# Fitting a Helical Minibinder to an Acidic, Greasy Surface

The surface in question belongs to a metal-binding protein from Actinomycetota, and the sequence used here may be only one domain of it. The binder covers a patch that mixes grease with negative charge. Target strands supply Leu54 and the run from Glu81 to Phe85. Loops add Val49, Ala50, Trp93 and the stretch from Thr96 to Phe101, and a helix brings Glu115, Val118 and Leu119.

Target sequence: MFIDLNDLALRGGERHQRVYSLDVAPVVLGGAGYQVLVPDGVKVAVNRVAGGFLLDVSLDARVYGPCARCLQEAVLEVHAEQQEFAATAKGGWEGTELSEFIEELVADISAITREALVLALPAQIVCAPECKGLCPRCGHDLNVGCCACGPEGIDERWGVLKDLRLGDDVAP

The binder is a 74-residue minibinder that meets this patch with its second and third helices. On helix 2, Arg30 and Arg34 formed salt bridges with target glutamates, while Tyr38 and Val41 lay against Phe85 and Leu98. On helix 3, Gln55, Met56 and Phe59 covered the strands, and Tyr67, Arg70 and Tyr71 reached the target's helix.

Starting binder sequence: GELLQREYAEFLDRRFERYIAEMPPKMAARLRRRYDGYRGVLMSLNPDDEGALEQMFLFILNMLNAYYKRYGRQ

Modelled complex:
């Protein structure tokens, strides 16, 4: 989704605002993929200001994927906002890019939206604040019960003593 | 005026250096590229347009704060 800022024909001090319906690509946090829904769309405001255009992007998102602690499904609702600036005249700032999302006054709204979301997301998404996670030794989900690991917790691969309380968990 | 423009840039420089010192190197490098560009825009504005100076100052400050909130040490 792209907006050509010149096509808006804004005069100094004028503002353009619109809600866009767009699909947000999955995000990756800690190596895991998370699906993103934006049910109310992405609000984009463009202001003509001194030196260029100031863009404001805001959205409310629902983010789905594995809990960082127990790997069951987690859902997070997040509000994201971001500003970007596009200069109308080239300055003398050599070797420096202004915004990687805006080229020749064409703004990549999908990319700006994705950045806003990444900046608003926590480092980890969990299913609940009190999630106990998985046992680091055997992988048992501690939310559904205790595991058999002791304080030293090393897996004694006794082979086939197969009435494990952990069901099919067979260690790393 | 030129004093205000300089004071805004100096405030932002101090905040920026403090923030990148507490960020992962990859994110600090990315933020440095963005900061250098927008600092250049701030310094290119007409110093007598103090509304424009404040607007760009707040834009840059908000950007620094958002990156630090996400990637900063805390």
């Amino acid at each position: 989704m792209f907006i050509d800022l010149n096509d808006l024909a804004l005069r100094g001090g004028e503002r353009h605002q619109r809600v866009y319906s767009l699909d947000v690509a999955p995000v990756v946090l800690g190596g895991a993929g998370y699906q993103v829904l934006v049910p109310d769309g992405v609000k984009v405001a463009v202001n003509r200001v001194a030196g260029g255009f100031l863009l404001d992007v805001s959205l409310d998102a629902r983010v789905y994927g594995p809990c960082a602690r127990c790997l069951q499904e987690a859902v997070l609702e997040v509000h994201a906002e971001q500003q970007e600036f596009a200069a109308t005249a080239k300055g003398g700032w050599e070797g420096t890019e202004l915004s990687e999302f805006i080229e020749e006054l064409v703004a990549d709204i999908s990319a700006i939206t994705r950045e806003a979301l990444v900046l608003a997301l926590p480092a980890q998404i969990v299913c609940a604040p009190e999630c106990k996670g998985l046992c680091p030794r055997c992988g048992h989900d501690l939310n559904v019960g205790c595991c058999a690991c002791g304080p030293e917790g090393i897996d004694e691969r006794w082979g086939v003593l197969k009435d494990l309380r952990l069901g099919d968990d067979v260690a790393p | 005026g030129e004093l205000l423009q300089r004071e805004y840039a100096e405030f932002l420089d101090r905040r920026f250096e403090r923030y990148i010192a507490e960020m992962p190197p990859k994110m600090a490098a990315r933020l440095r590229r963005r900061y250098d560009g927008y600092r250049g825009v701030l310094m290119s504005l007409n110093p007598d347009d103090e509304g424009a100076l404040e607007q760009m100052f707040l834009f840059i400050l908000n950007m620094l704060n958002a990156y630090y909130k996400r990637y900063g040490r805390q």

Everything below, structures and outcomes alike, was computed; no binding was measured. Each trial was compared with the working design, meaning the best one so far.

## Helix 2, from its outer face to Trp93

Trial 1 combined p.Met27Gln on helix 2 with p.Lys69Arg on helix 3. The pair was predicted to leave binding about where it was, so the working design stayed the same. Neither binder residue had a steady contact with the target before or after. The one recorded change was elsewhere, where the binder's Tyr71 lost its packing on Leu119. Swaps this far from the target probably have little to act on.

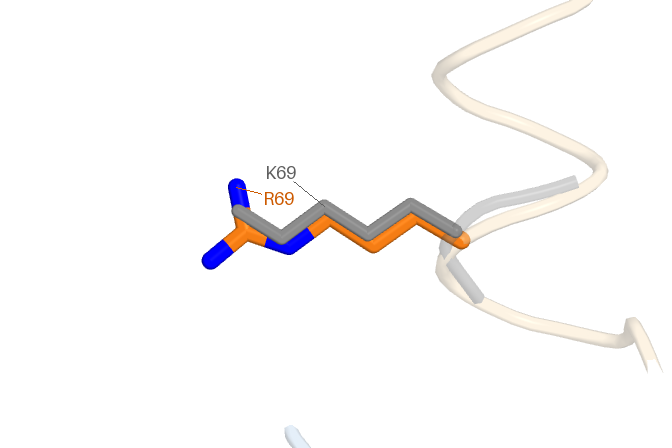
Close-up of p.Lys69Arg, with the old side chain in gray and the new one in orange; target residues are blue in these views, but none is close enough to be drawn here. Dashes in these pictures mark polar contacts in a single prediction; the discussion ignores those that don't recur across predictions.

Trial 2 brought p.Arg33Leu and p.Val41Ala, both on helix 2. Together they were predicted to diminish binding greatly, and they were dropped. Val41 had packed on the target's Phe85, Trp93 and Leu98; Ala41 kept only Trp93. Arg33 had merely brushed Thr96 and Glu97, and Leu33 made no steady contact. Alanine is smaller than valine, so lost greasy cover at position 41 is a likely part of the cost, though the swaps were not tested apart.

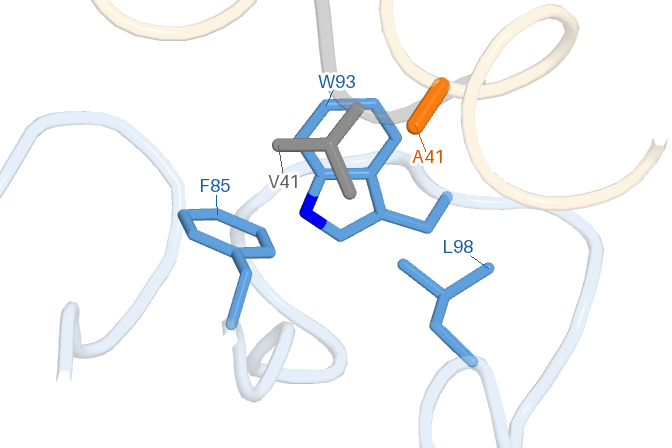
Close-up of p.Val41Ala beside target residues Phe85, Trp93 and Leu98.

## The start of helix 3 and the middle of helix 2

Trial 3 placed p.Ala52Trp and p.Gln55Leu near the start of helix 3. Binding was predicted to diminish, and the working design was kept. On paper, Trp52 gained a good deal: packing on Val49, Ala50 and Phe85, plus a hydrogen bond to the backbone of Ala50, where Ala52 had only grazed Ala50. Leu55 held on to Leu54 but lost the packing on Val49 that Gln55 had provided. These contacts do not explain the result, which is a reminder that more contact is not always better.

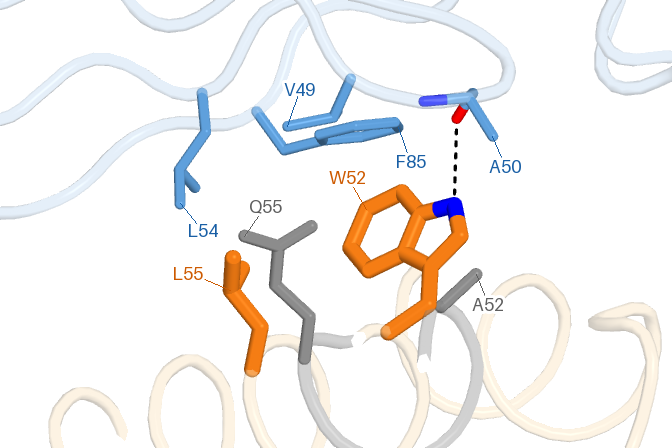
Close-up of p.Ala52Trp and p.Gln55Leu with target residues Val49, Ala50, Leu54 and Phe85.

Trial 4 joined p.Met27Glu to p.Tyr38Arg, both on helix 2. This pair was predicted to diminish binding by a large margin and went no further. Tyr38 had packed on Phe85 and Leu98 and made hydrogen bonds to the backbone of both. The variant's predicted placement was too uncertain to say what Arg38 did instead. Arginine lacks tyrosine's aromatic ring, which may have mattered against Phe85, but Glu27 changed at the same time.

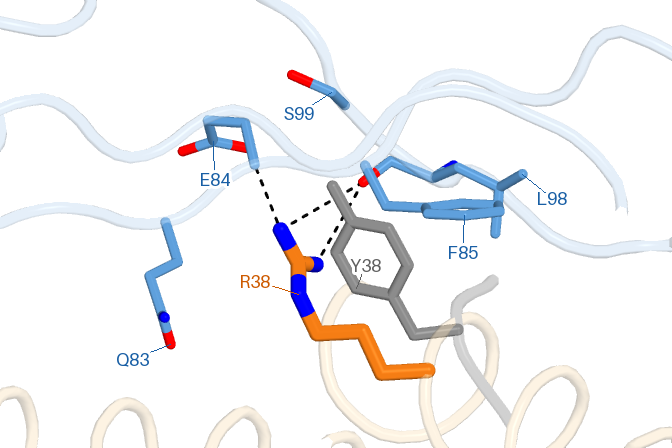
Close-up of p.Tyr38Arg with target residues Gln83, Glu84, Phe85, Leu98 and Ser99.

## Helix 3 across the strands

Trial 5 made three swaps along helix 3: p.Phe59Gln, p.Asn62Ile and p.Tyr67Phe. A large drop in binding was predicted, so none was carried forward. Phe59 had packed across Leu54, Gln83, Glu84 and Phe85, and Tyr67 had packed on Leu119 while hydrogen bonding to Glu115. Asn62 had only skimmed Gln83. No reliable pose came out for the variant, so its new contacts are unknown. Putting polar glutamine where a large aromatic had covered greasy residues is a plausible contributor.

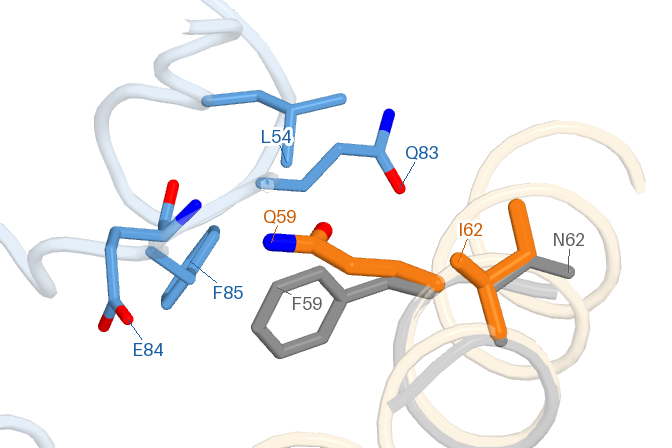
Close-up of p.Phe59Gln and p.Asn62Ile, laid onto the earlier design's pose, with target residues Leu54, Gln83, Glu84 and Phe85.

## The glutamates and the Trp93 loop

Trial 6 tested p.Arg34Lys and p.Ser44Glu on helix 2. The two were predicted to boost binding, and both entered the working design. Arg34 had paired with the target's Glu84; Lys34 paired with Glu100 instead, so a positive charge still met a negative one. Ser44 had hardly reached Trp93, whereas Glu44 packed on it. The longer side chain at 44 may have helped by covering more of Trp93, but the trial cannot divide the gain between the swaps.

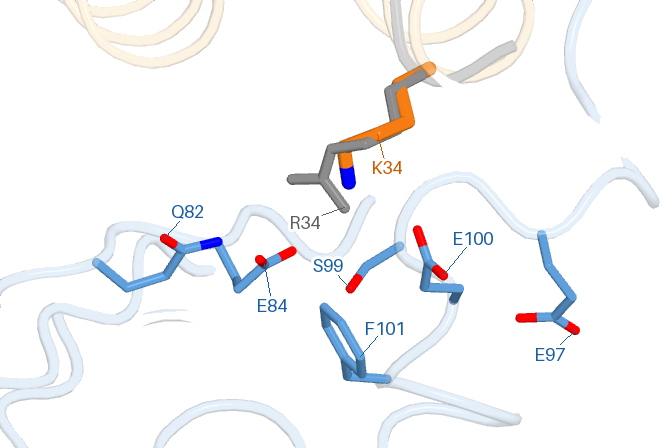
Close-up of p.Arg34Lys with target residues Gln82, Glu84, Glu97, Ser99, Glu100 and Phe101.

Trial 7 changed three positions: p.Gly37His on helix 2, with p.Ala52Ile and p.Phe59Leu on helix 3. Binding was predicted to diminish, and the working design stood. His37 gained a hydrogen bond to the backbone of Glu97 and packing on Leu98 and Ser99, and Ile52 packed on Val49. Against that, Leu59 kept Gln83 and Glu84 but lost Leu54 and Phe85, while Tyr38 and Val41 both lost their packing on Leu98. Lys34 also shifted from Glu100 to Glu84 and Glu115. Leucine is smaller than phenylalanine and has no aromatic ring, which could account for some of the loss.

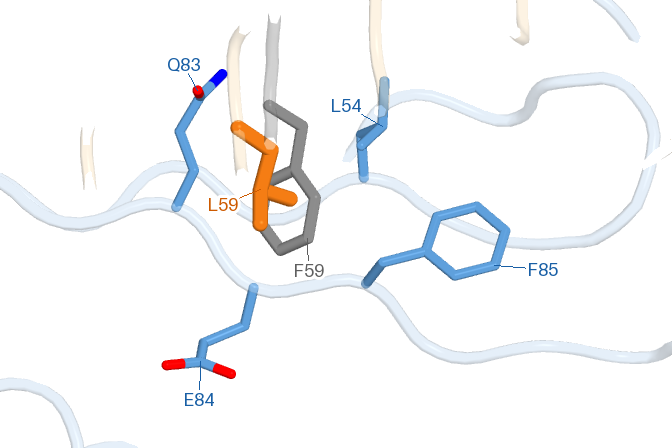
Close-up of p.Phe59Leu with target residues Leu54, Gln83, Glu84 and Phe85.

Trial 8 put together p.Arg30His, p.Tyr38Glu and p.Leu45Glu, the last in the loop after helix 2. The trio was predicted to diminish binding severely and was set aside. Before the swaps, Arg30 held salt bridges with Glu100 and Glu115, Tyr38 sat against Phe85 and Leu98, and Leu45 packed on Ala50. The variant's pose was not dependable enough to read. Still, two new glutamates facing a surface rich in glutamate would be expected to meet some repulsion.

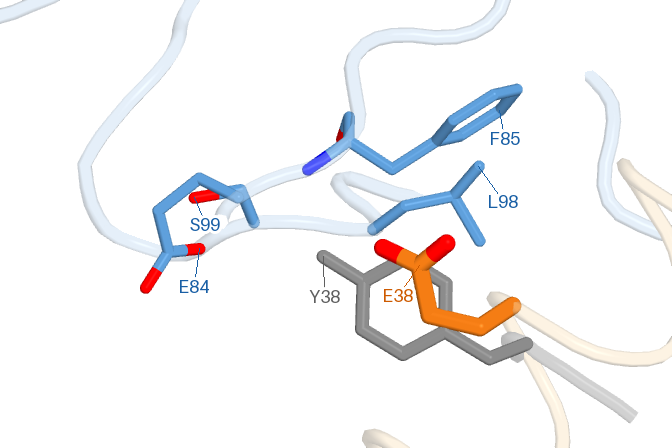
Close-up of p.Tyr38Glu, laid onto the earlier design's pose, with target residues Glu84, Phe85, Leu98 and Ser99.

Trial 9 introduced p.Gly40Leu on helix 2 and p.Ala66Lys on helix 3. With both in place, binding was predicted to improve, and they joined the working design. Gly40 had only touched the edge of Trp93; Leu40 packed on it. Ala66 had grazed Leu119, while Lys66 packed there and hydrogen bonded to the backbone of Glu81. Glu44 also picked up a hydrogen bond to the backbone of Gly92. Larger side chains filling thin spots in the contact may explain the gain, with the credit shared.

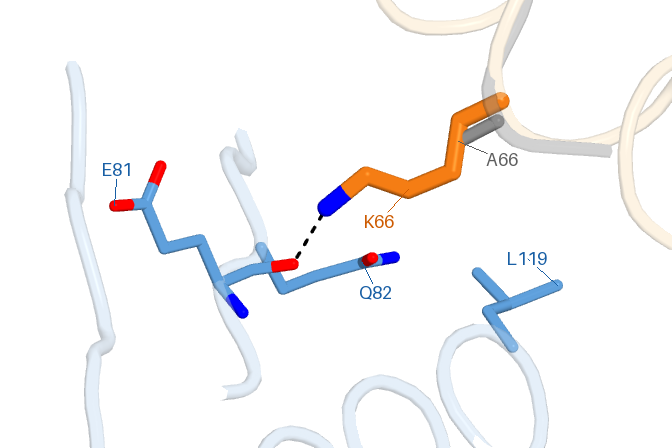
Close-up of p.Ala66Lys with target residues Glu81, Gln82 and Leu119.

## Position 38, between Phe85 and Leu98

Trial 10 set p.Tyr38Lys beside p.Gly72Ala, a swap near the binder's tail. The result was a large predicted loss of binding, and neither was kept. Lys38 retained a hydrogen bond to the backbone of Leu98 but gave up those to Phe85 and Ser99, along with the packing on Phe85 and Leu98. Position 72 touched nothing before or after. Nearby, Arg33 and Lys34 gained salt bridges with Glu97 and Glu115, while Val41 lost Leu98 and Glu44 lost its contacts with Gly91 and Gly92. The lost greasy contact may have outweighed the added charge pairs.

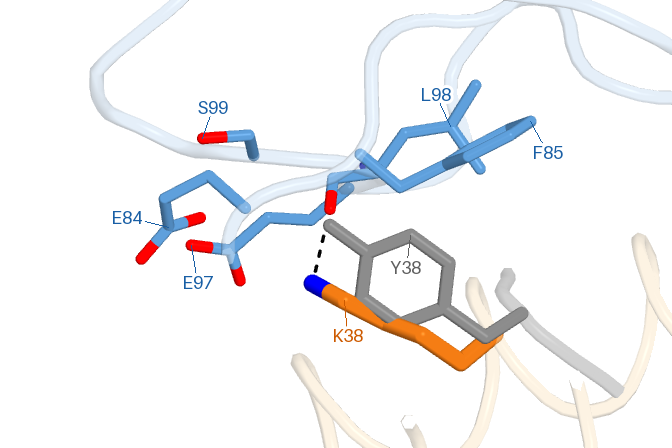
Close-up of p.Tyr38Lys with target residues Glu84, Phe85, Glu97, Leu98 and Ser99.

Trial 11 tried p.Tyr38Lys again, now with p.Asp36Glu. Binding was once more predicted to diminish greatly, and the working design was unchanged. Asp36 had no steady contact with the target, and its swap kept the same charge. The variant could not be placed with confidence, so the contacts offer no explanation of their own.

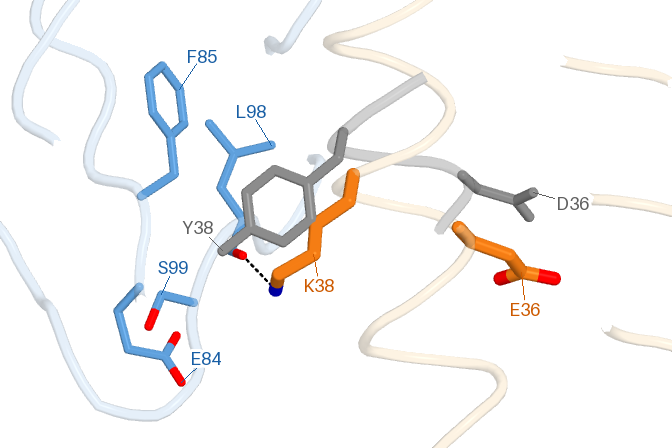
Close-up of p.Tyr38Lys and p.Asp36Glu with target residues Glu84, Phe85, Leu98 and Ser99.

## Anchors on both helices

Trial 12 swapped three contact residues: p.Arg30His, p.Phe59His and p.Lys66Arg. They were predicted to diminish binding heavily and were discarded. His30 came no closer than a light touch on Glu100, losing both of Arg30's salt bridges. His59 kept Leu54, Gln83 and Glu84 and added a hydrogen bond to Gln83, but lost Phe85. Arg66 moved to Gln82, giving up Leu119 and the backbone of Glu81. The missing salt bridges are a reasonable suspect, since histidine carries a positive charge less reliably than arginine.

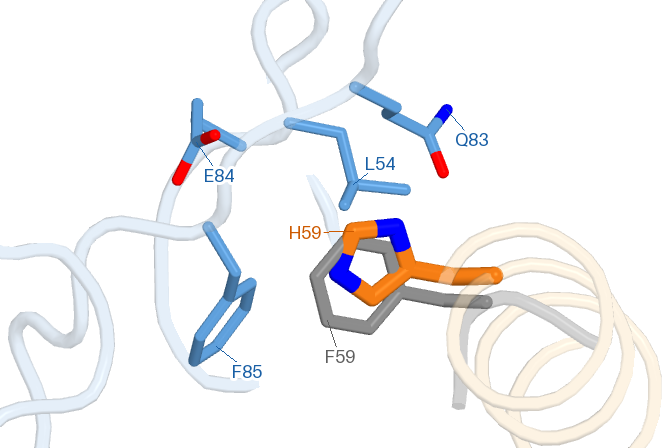
Close-up of p.Phe59His with target residues Leu54, Gln83, Glu84 and Phe85.

Trial 13 combined p.Lys26Glu and p.Tyr38Lys on helix 2 with p.Met56Phe on helix 3. This set was predicted to boost binding, and all three swaps were carried forward. Lys38 again lost Phe85, but this time it packed on Leu98 as well as hydrogen bonding to its backbone. Phe56 packed on Phe85, as Met56 had, and position 26 touched nothing. An aromatic ring at 56 may suit Phe85 better and help make up for the lost tyrosine, though no trial isolated it.

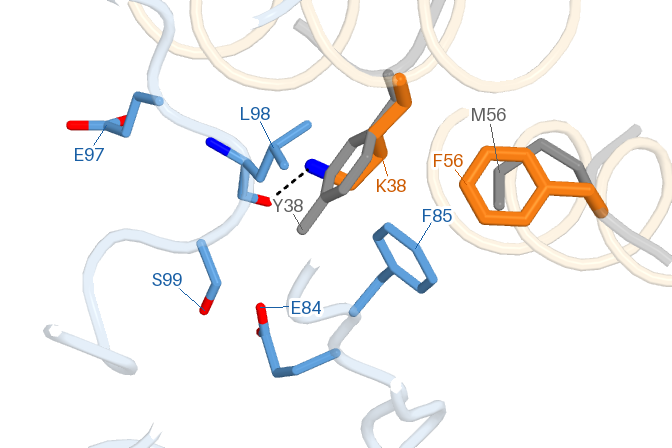
Close-up of p.Tyr38Lys and p.Met56Phe with target residues Glu84, Phe85, Glu97, Leu98 and Ser99.

Trial 14 altered helix 3 with p.Phe59Gln, p.Arg70Val and p.Tyr71Phe. A steep fall in binding was predicted, and the working design held. Phe59 had spanned Leu54, Gln83, Glu84 and Phe85; Arg70 had packed on Leu119 and hydrogen bonded to the backbone of Val118; Tyr71 had packed on Leu119. The new arrangement was too uncertain to interpret. Valine cannot hydrogen bond through its side chain, so the link to Val118 was probably lost, alongside the aromatic cover at 59.

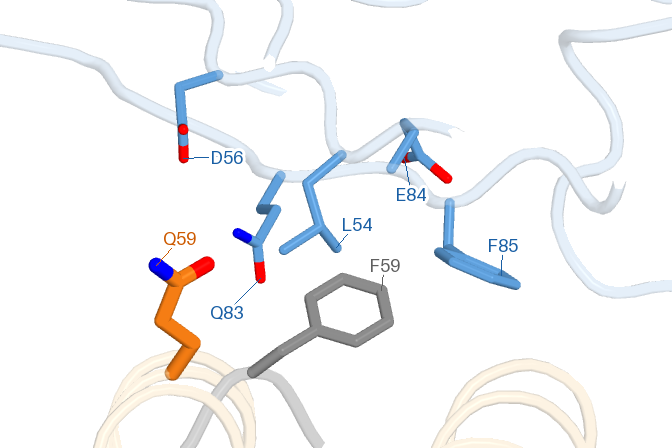
Close-up of p.Phe59Gln with target residues Leu54, Asp56, Gln83, Glu84 and Phe85.

Trial 15 paired p.Arg30Gly on helix 2 with p.Lys66Ser on helix 3. Binding was predicted to diminish greatly, and both were rejected. Arg30 had bridged Glu100 and Glu115, while Lys66 had packed on Leu119 and bonded to the backbone of Glu81. The model settled on no clear pose for the variant. Glycine has no side chain to carry a charge, so losing the salt bridges is a likely part of the cost.

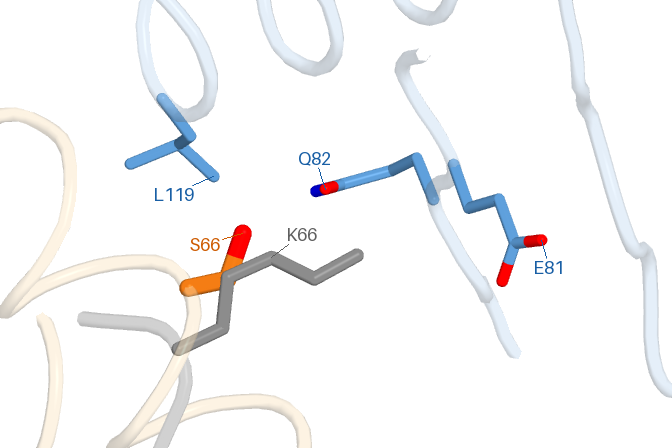
Close-up of p.Lys66Ser, laid onto the earlier design's pose, with target residues Glu81, Gln82 and Leu119.

## The design that came out ahead

The best design overall was the one formed in trial 13. It carries p.Lys26Glu, p.Arg34Lys, p.Tyr38Lys, p.Gly40Leu, p.Ser44Glu, p.Met56Phe and p.Ala66Lys, and is predicted to bind far better than the starting binder.

Final binder sequence: GELLQREYAEFLDRRFERYIAEMPPEMAARLRRKYDGKRLVLMELNPDDEGALEQFFLFILNMLNKYYKRYGRQ

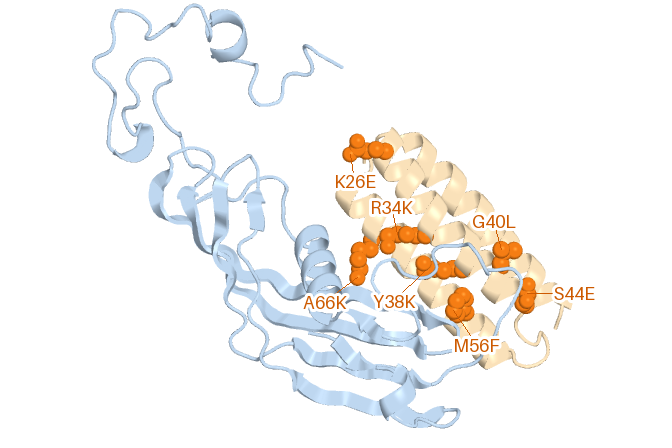
The whole final complex, with the target in pale blue, the binder in pale orange, and the side chains that differ from the start shown as orange spheres.

## What this target wants from a binder

The predictions favor a positive charge at binder positions 30 and 34, facing the target's Glu84, Glu100 and Glu115. Arginine is the safer choice at 30, since every set that replaced it with histidine or glycine fared far worse, always with other swaps present. At 34, lysine served well.

Position 59 favors phenylalanine over Leu54 and Phe85. Leucine, glutamine and histidine all appeared in losing sets, though never alone. Val41 also seems worth keeping for its greasy contact with Phe85, Trp93 and Leu98, and an aromatic at 56 looks suitable against Phe85. Around Trp93, leucine at 40 and glutamate at 44 fit the best design, while lysine at 66 links Glu81 and Leu119.

Position 38 needs the most caution. Arginine and glutamate came with large predicted losses, and lysine lost twice before it appeared in the winning set, so its value seems to depend on its partners. The predictions advise against trimming the greasy contacts, removing the charge at 30, or adding negative charge close to the target's glutamates. They also warn against judging a swap by its contacts alone, as Trp52 showed.